A tryptophan on one of the target's helices was the most distinctive residue of the binding site. The same face offered several leucines, a scattering of charged side chains and a β-strand with backbone groups available for pairing. The target was a phosphoribosyltransferase domain-containing protein from Actinomycetaceae. Nothing was measured in a laboratory: every structure was predicted, and every effect was judged by computation.

Target sequence: MPMRLISLGEYEGALRRIILAAKHDRANRLQEWLVQAGVSLAQGWMTHRAVVDVPLAGNPLLIVPVPSQWTRAWRGLMVTPHIARGFASHLDREGVDVMVAPVLTKAWGSTQAGKSGVERRAHSSSVGALVELRGAQCILVDDVVTTGATMLACRKTVEYAGGQCFVGVALADVHNCHPLK

Starting minibinder, 65 residues: MKYKVTTESFYVDDEDVDETVRAFYRALAKALADDDDFTEEEIEEMAEQQKKFRRFRFKEYEEVD

The predicted pose of the binder on its target:
Amino acid sequence: MPMRLISLGEYEGALRRIILAAKHDRANRLQEWLVQAGVSLAQGWMTHRAVVDVPLAGNPLLIVPVPSQWTRAWRGLMVTPHIARGFASHLDREGVDVMVAPVLTKAWGSTQAGKSGVERRAHSSSVGALVELRGAQCILVDDVVTTGATMLACRKTVEYAGGQCFVGVALADVHNCHPLK
Amino acid sequence: MKYKVTTESFYVDDEDVDETVRAFYRALAKALADDDDFTEEEIEEMAEQQKKFRRFRFKEYEEVD
């Protein structure tokens, strides 16, 4: 089954500037904006027939932030938790059984992976799962998707942990069809 | 592993999106009101672009083994 991505626009112009501001030193000031972006993405997801086919009966839908750099996490400059919160809150208002589940983390090599616990669930990618996800349906949340490599690695990590991941949402994506001129 | 990537846009024709678009503008203006890195002209330009958030981009990544 293909991996699917919904975004608000291309990573350019004003959208690029807002995202950069949020990632560097404006996260607290842009918190409400990021939540509204999550709401908007949830509205888009709920109307797109290709991505609404996920059965939700009996199990909560997991809204999973894509891991960020550890240095940004400790400085409180993370944007994805706010997006995930907005996304999940809209689905909850619409009657979907949903929760935000930060179950993915940056994976380290086996020689340096001491306290994170991710090696037993890690594969050759830079992403690991903190828990088993048996039967869980996951939607990934990221700020910007470029090649899709991180998103696809997160999907593989979710699948290795026993879950399913066919949908991601992001503030922006990068157009990959530009010829090298 | 190789992937075929397709890109398209889709449009949400829903009155509830009008409220979301207005909330985007208010949140942006509030967040950047005292920001020396952004002029009022730039804030207005960003607000105008946010009216386009009724149209979403959609990508599909299909493995082609």

In the starting model, the binder's first helix lay against the target helix bearing that tryptophan, Trp33, along with Gln36 and Ser40. Its second helix reached target Ala14, Arg17 and Ile18. Its second strand paired with the target's strand through backbone hydrogen bonds to Met3, Leu5 and Ser7, while its first strand contacted target Leu152 at one end and His48 at the other. Each design was made from the best one so far, called the parent, and compared with it.

## Design 1: D34E

The substitution D34E was predicted to be beneficial. Binder Asp34 sat in a loop and only grazed target Arg29, and Glu34 did the same. Glutamate carries the same negative charge on a longer side chain, which might ease its approach to an arginine, but the contacts showed no change that explained the gain. This design became the parent.

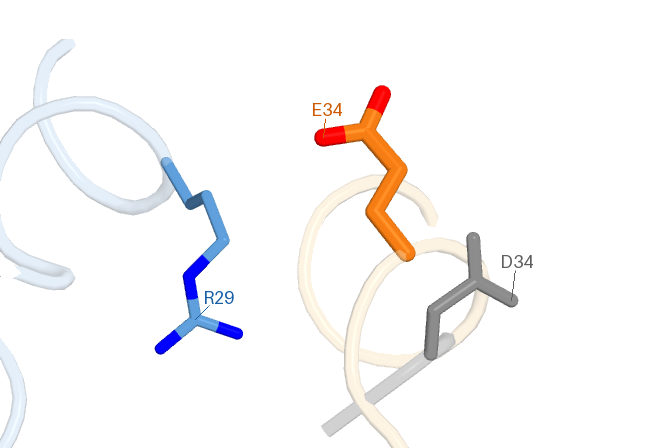
D34E beside target Arg29, with the old side chain in gray, the new one in orange and the target residue in blue. These views use one predicted model apiece and draw its polar contacts as dashes; a bond that most other predictions lack is treated as absent in the text.

## Design 2: K59G

Computed binding went down with K59G. In the binder's second strand, Lys59 had rested against target Leu5, formed a salt bridge with Asp173 and donated a hydrogen bond to the backbone of Val174. Glycine kept only the backbone pairing with Leu5. Nearby, binder Tyr61 lost its packing against target Met3, Met151 and Leu152, although the first strand picked up contacts around target Thr147. The missing side chain and glycine's poor fit to β-structure probably both mattered. Lys59 was retained.

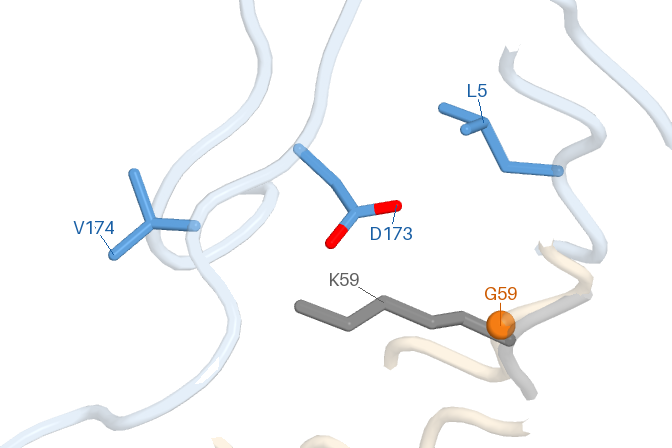
K59G with target Leu5, Asp173 and Val174.

## Design 3: Y3T

Y3T was strongly disfavored by the calculation. From the binder's first strand, Tyr3 had lain against target Leu152 and Pro179, whereas the short threonine hardly reached them. Binder Tyr61 also lost target Leu152, and the more distant binder Ala31 lost target Arg29 and Leu30. Threonine generally suits a strand, so the likelier problem was the removal of a large ring that could span the gap to these nonpolar residues. The parent was unchanged.

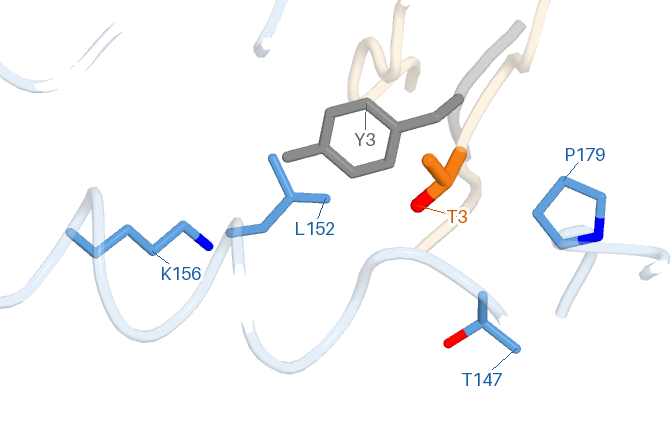
Y3T with target Thr147, Leu152, Lys156 and Pro179.

## Design 4: V5A+E34G

Predicted affinity decreased with V5A+E34G. Binder Val5, in the first strand, had contacted target Pro179, and loop residue Glu34 had brushed target Arg29. Neither smaller replacement kept a steady contact, and binder Tyr61 came away from target Met151 and Leu152. Lost nonpolar surface, lost charge or a more flexible loop could each have contributed, but the paired substitutions could not be judged separately. Both were discarded.

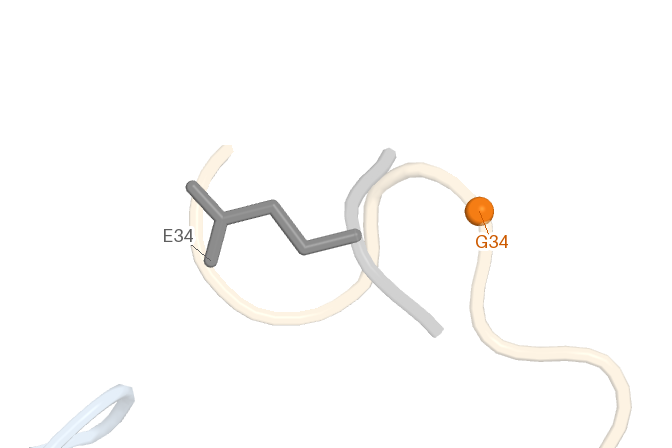
E34G, with the old binder laid onto the new pose and no target residue near enough to be drawn.

## Design 5: V12Y

With V12Y, computed binding fell sharply. Binder Val12, in a loop, had touched target Thr47. Tyrosine kept that contact and added target Gln43, while elsewhere binder Phe53 lost target Trp33. The local contacts did not explain so large a drop, though the bulky ring may have altered how the binder sat. An added contact was evidently no guarantee of improvement, and Val12 stayed.

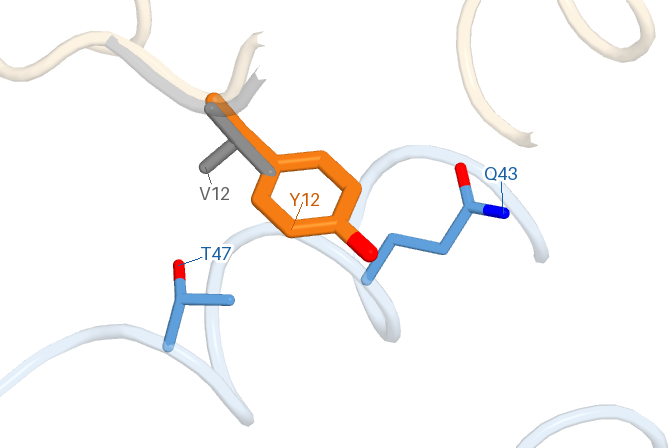
V12Y with target Gln43 and Thr47.

## Design 6: F24M+F56K

The calculation favored F24M+F56K. In the binder's first helix, Phe24 had contacted target Trp33, Gln36, Ala37 and Ser40, and methionine kept all but Ser40. In the second strand, Phe56 had covered target Ile6, Leu8, Ser40 and Gly44. Lysine retained Leu8 and Ser40 and formed a hydrogen bond to the serine, illustrating how a hydrocarbon stem with a polar tip can serve a mixed surface.

Elsewhere, binder Gln50 gained a hydrogen bond to target Trp33 as binder Phe53 lost contact with that ring. Neither substitution was tested alone, so the credit belonged to the pair, and both were carried forward.

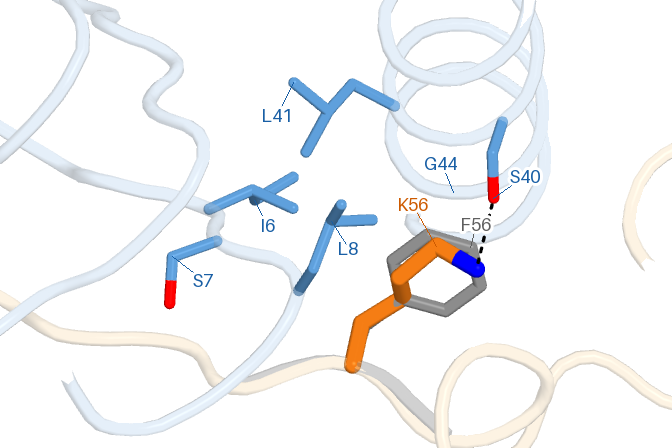
F56K with target Ile6, Ser7, Leu8, Ser40, Leu41 and Gly44.

## Design 7: M24Y

M24Y was predicted to be strongly deleterious. Binder Met24 had fitted against target Trp33, Gln36 and Ala37, but tyrosine met Glu32 and Trp33. Its neighbors on the binder helix suffered too: Thr20 lost target Ser40 and its hydrogen bond to Gln43, and Ala23 lost target Gln36. A rigid ring tipped with a hydroxyl was probably too long or too polar to let the helices lie closely together. The parent kept Met24.

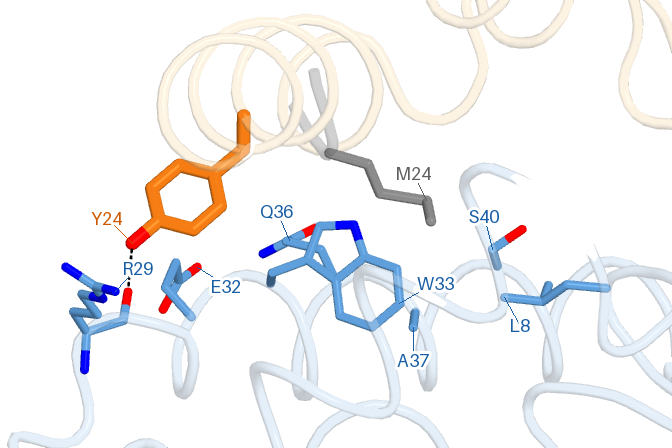
M24Y among target residues including Glu32, Trp33, Gln36, Ala37 and Ser40.

## Design 8: A27L

Predicted affinity increased with A27L. Binder Ala27, about a helical turn from position 24, had touched target Glu32 and Trp33. Leucine preserved those contacts and extended to Gln36. The larger nonpolar side chain appeared to fill spare room beside the tryptophan without disturbing the rest of the interface. Leu27 entered the parent.

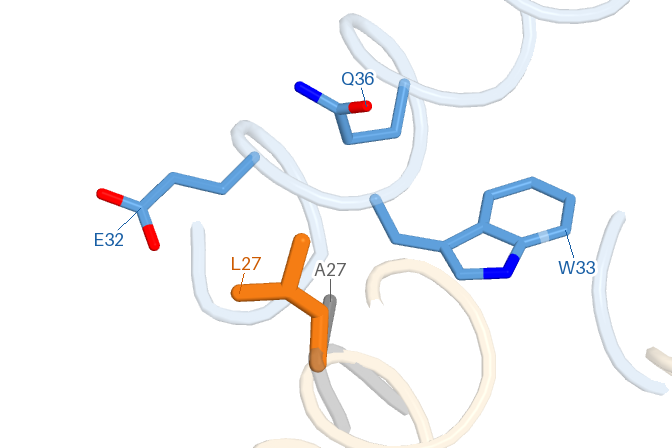
A27L with target Glu32, Trp33 and Gln36.

## Design 9: F38E

F38E caused a large decrease in predicted affinity. Binder Phe38, in the loop between the helices, had leaned against target Arg17. Although glutamate can pair with arginine, Glu38 made no lasting contact with the target. Binder Leu28 also lost target Trp33, and binder Glu34 lost a salt bridge to target Arg29, while binder Phe53 regained Trp33. The ring may have both covered the arginine and organized the loop, roles that an opposite charge did not fill. Phe38 was kept.

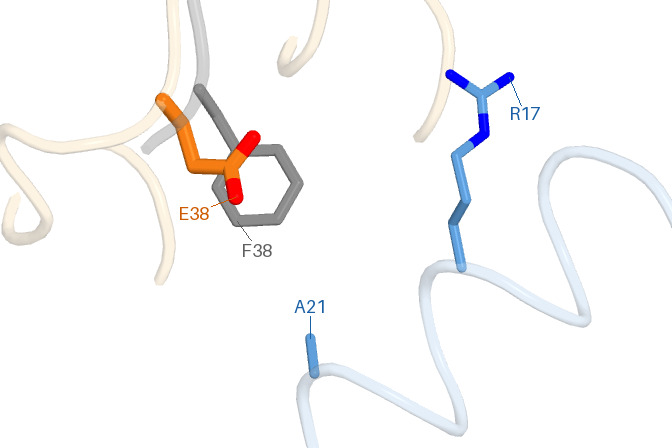
F38E with target Arg17 and Ala21.

## Design 10: F58V

F58V was predicted to be neutral. In the binder's second strand, Phe58 had contacted target Arg4 and His48, and valine reached only His48. Other contacts were traded: target Ile6 met binder Lys56 in place of Phe10, and binder Gln50 shifted its packing from target Trp33 to Ile18. These exchanges, or valine's preference for strands, may have offset the smaller surface. The substitution was not adopted.

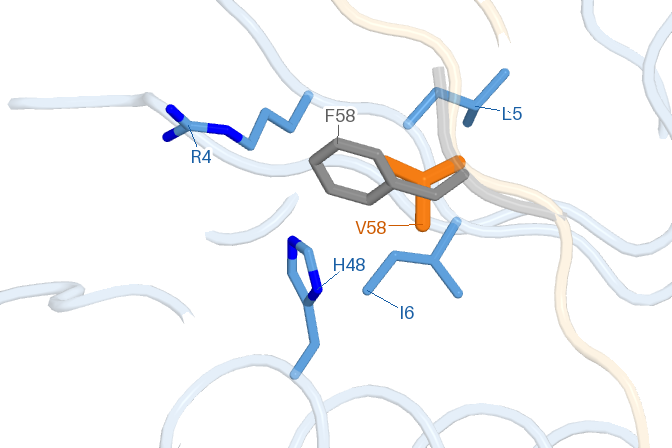
F58V with target Arg4, Leu5, Ile6 and His48.

## Design 11: Q50S+F58L

The calculation strongly disfavored Q50S+F58L. In the parent, Gln50 of the second helix had lain against target Trp33 and hydrogen-bonded to it, while Phe58 had contacted target Arg4 and His48. The variant could not be placed reliably on the target, so its contacts were unknown. Since valine had been tolerated at position 58, one possibility was that serine was too short to reach the tryptophan, but leucine or the combination could also have been responsible. Neither substitution was kept.

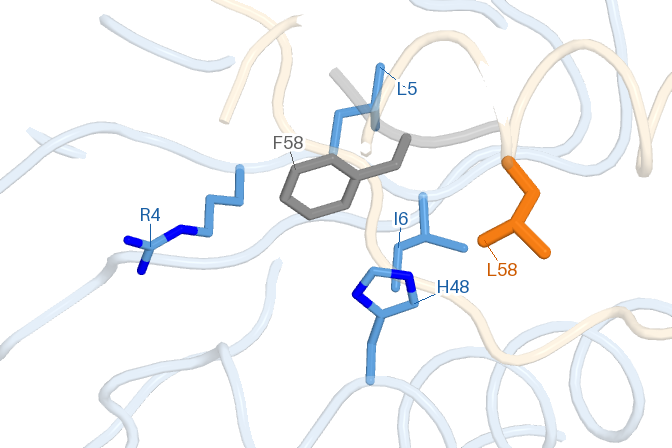
F58L, with the variant laid onto the parent's pose, beside target Arg4, Leu5, Ile6 and His48.

## Design 12: Y3M+K59E

Computed binding went down steeply with Y3M+K59E. Binder Met3 still touched target Leu152, as tyrosine had. Binder Glu59, however, contacted only target Pro2, giving up the backbone pairing with Leu5, the salt bridge with Asp173 and the hydrogen bond to Val174. The whole binder shifted, and its helices lost contacts with target Arg17, Trp33 and Gln36. Repulsion between the new glutamate and target Asp173 was a plausible cause, although its effect could not be separated from the loss of the tyrosine ring. The parent stood.

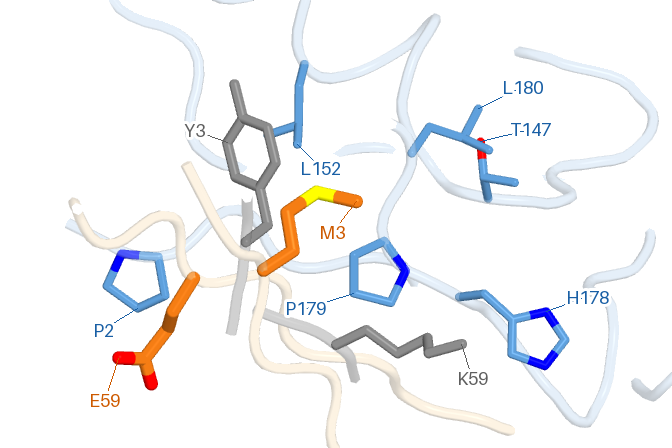
Y3M+K59E, with the old binder laid onto the new pose, near target residues including Pro2, Thr147, Leu152 and Pro179.

## Design 13: M24L

Computed binding went up with M24L. Binder Leu24 contacted target Trp33, Gln36 and Ala37, just as methionine had. Nearby contacts rearranged: binder Thr20 gained target Gln36, binder Asp14 met target Gln43, and binder Asp13 formed a backbone hydrogen bond to target Thr47. The losses included binder Val12's contact with Thr47 and binder Asp16's backbone hydrogen bond to Gln43.

Leucine is less flexible than methionine and more compact than phenylalanine or tyrosine, so it may have filled this space neatly while letting the helices stay close. This design became the parent.

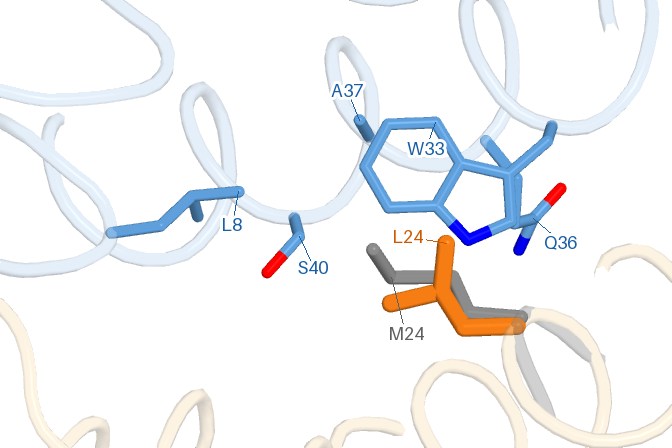
M24L with target Leu8, Trp33, Gln36, Ala37 and Ser40.

## Design 14: E8F+R57Y

The pair E8F+R57Y was predicted to be deleterious. Binder Glu8, in the first strand, had made only glancing contact with target His48, and phenylalanine found no steady partner. In the second strand, Arg57 had formed salt bridges with target Glu10 and Asp173. Tyrosine kept the backbone pairing with target Ser7 and lay against Leu8 and Gly9, but had no charge to offer the acidic residues. That loss was the likelier explanation, though neither substitution was isolated. Both were dropped.

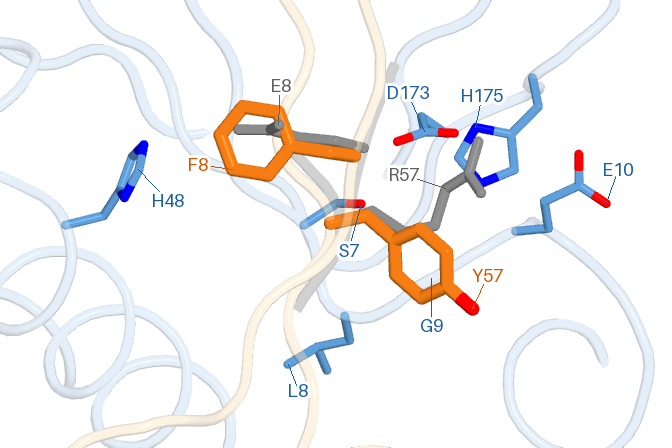
E8F+R57Y with target residues including Ser7, Glu10, His48 and Asp173.

## Design 15: E8Y

Predicted affinity was essentially unchanged by E8Y. Where binder Glu8 had scarcely reached target His48, tyrosine rested against the histidine and hydrogen-bonded to it. Binder Glu34 also gained a salt bridge to target Arg29. The new contacts brought no clear advantage, perhaps because such polar interactions largely replace ones already made with water. Glu8 remained.

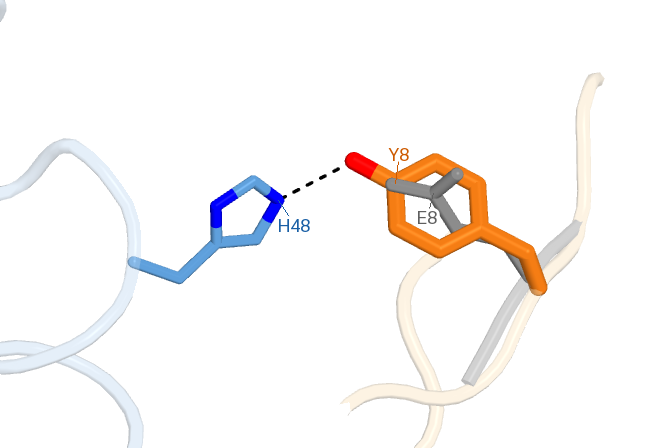
E8Y with target His48.

## Design 16: K30R

K30R was neither favored nor disfavored by the calculation. Binder Lys30, in the first helix, had only skimmed target Glu32, and arginine did likewise. The result was consistent with exchanging one long, positive side chain for another at a marginal contact. The parent was retained.

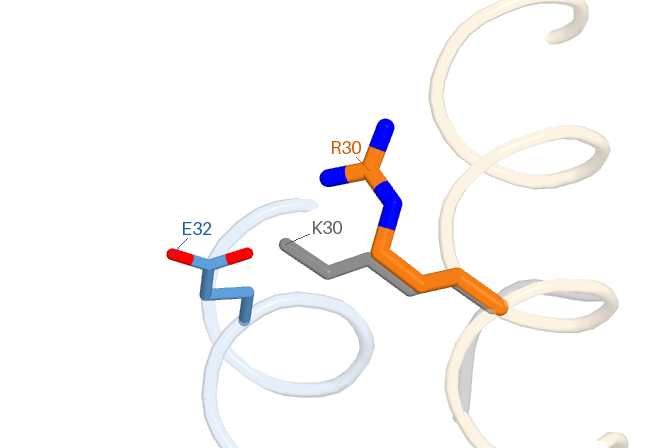
K30R with target Glu32.

## The final design and the target's preferences

Design 13 was the best overall. It differed from the start by F24L+A27L+D34E+F56K, its computed binding was far better, and its interface was predicted with confidence.

Final sequence: MKYKVTTESFYVDDEDVDETVRALYRLLAKALAEDDDFTEEEIEEMAEQQKKFRRKRFKEYEEVD

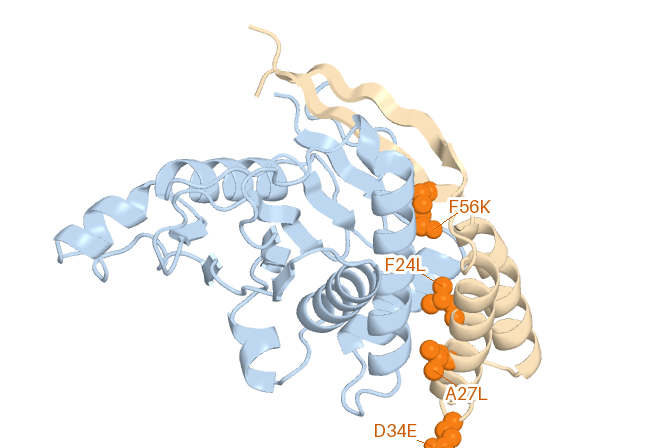
The final complex, with the target in pale blue, the binder in pale orange and the side chains that differ from the start as orange spheres.

Around target Trp33 and Gln36, the predictions favored aliphatic packing from leucines at binder positions 24 and 27. Binder Gln50 supplied a hydrogen bond to the tryptophan, and Lys56 supplied one to target Ser40, though neither was tested alone. Along the target's strand, the favored designs kept backbone pairing through binder positions 57, 59 and 61, with the long, positive side chains of Arg57 and Lys59 facing the acidic patch of target Glu10 and Asp173. They also kept aromatic rings at binder position 3, against target Leu152, and position 38, against target Arg17. Glutamate was preferred to aspartate at binder position 34, while E8Y, K30R and F58V made little difference.

The predictions argued against tyrosine at binder positions 12 and 24, a short side chain at 3, an acid at 38 and glycine at 59. On the weaker evidence of paired substitutions, they also disfavored removing the positive charge at 57 or reversing it at 59.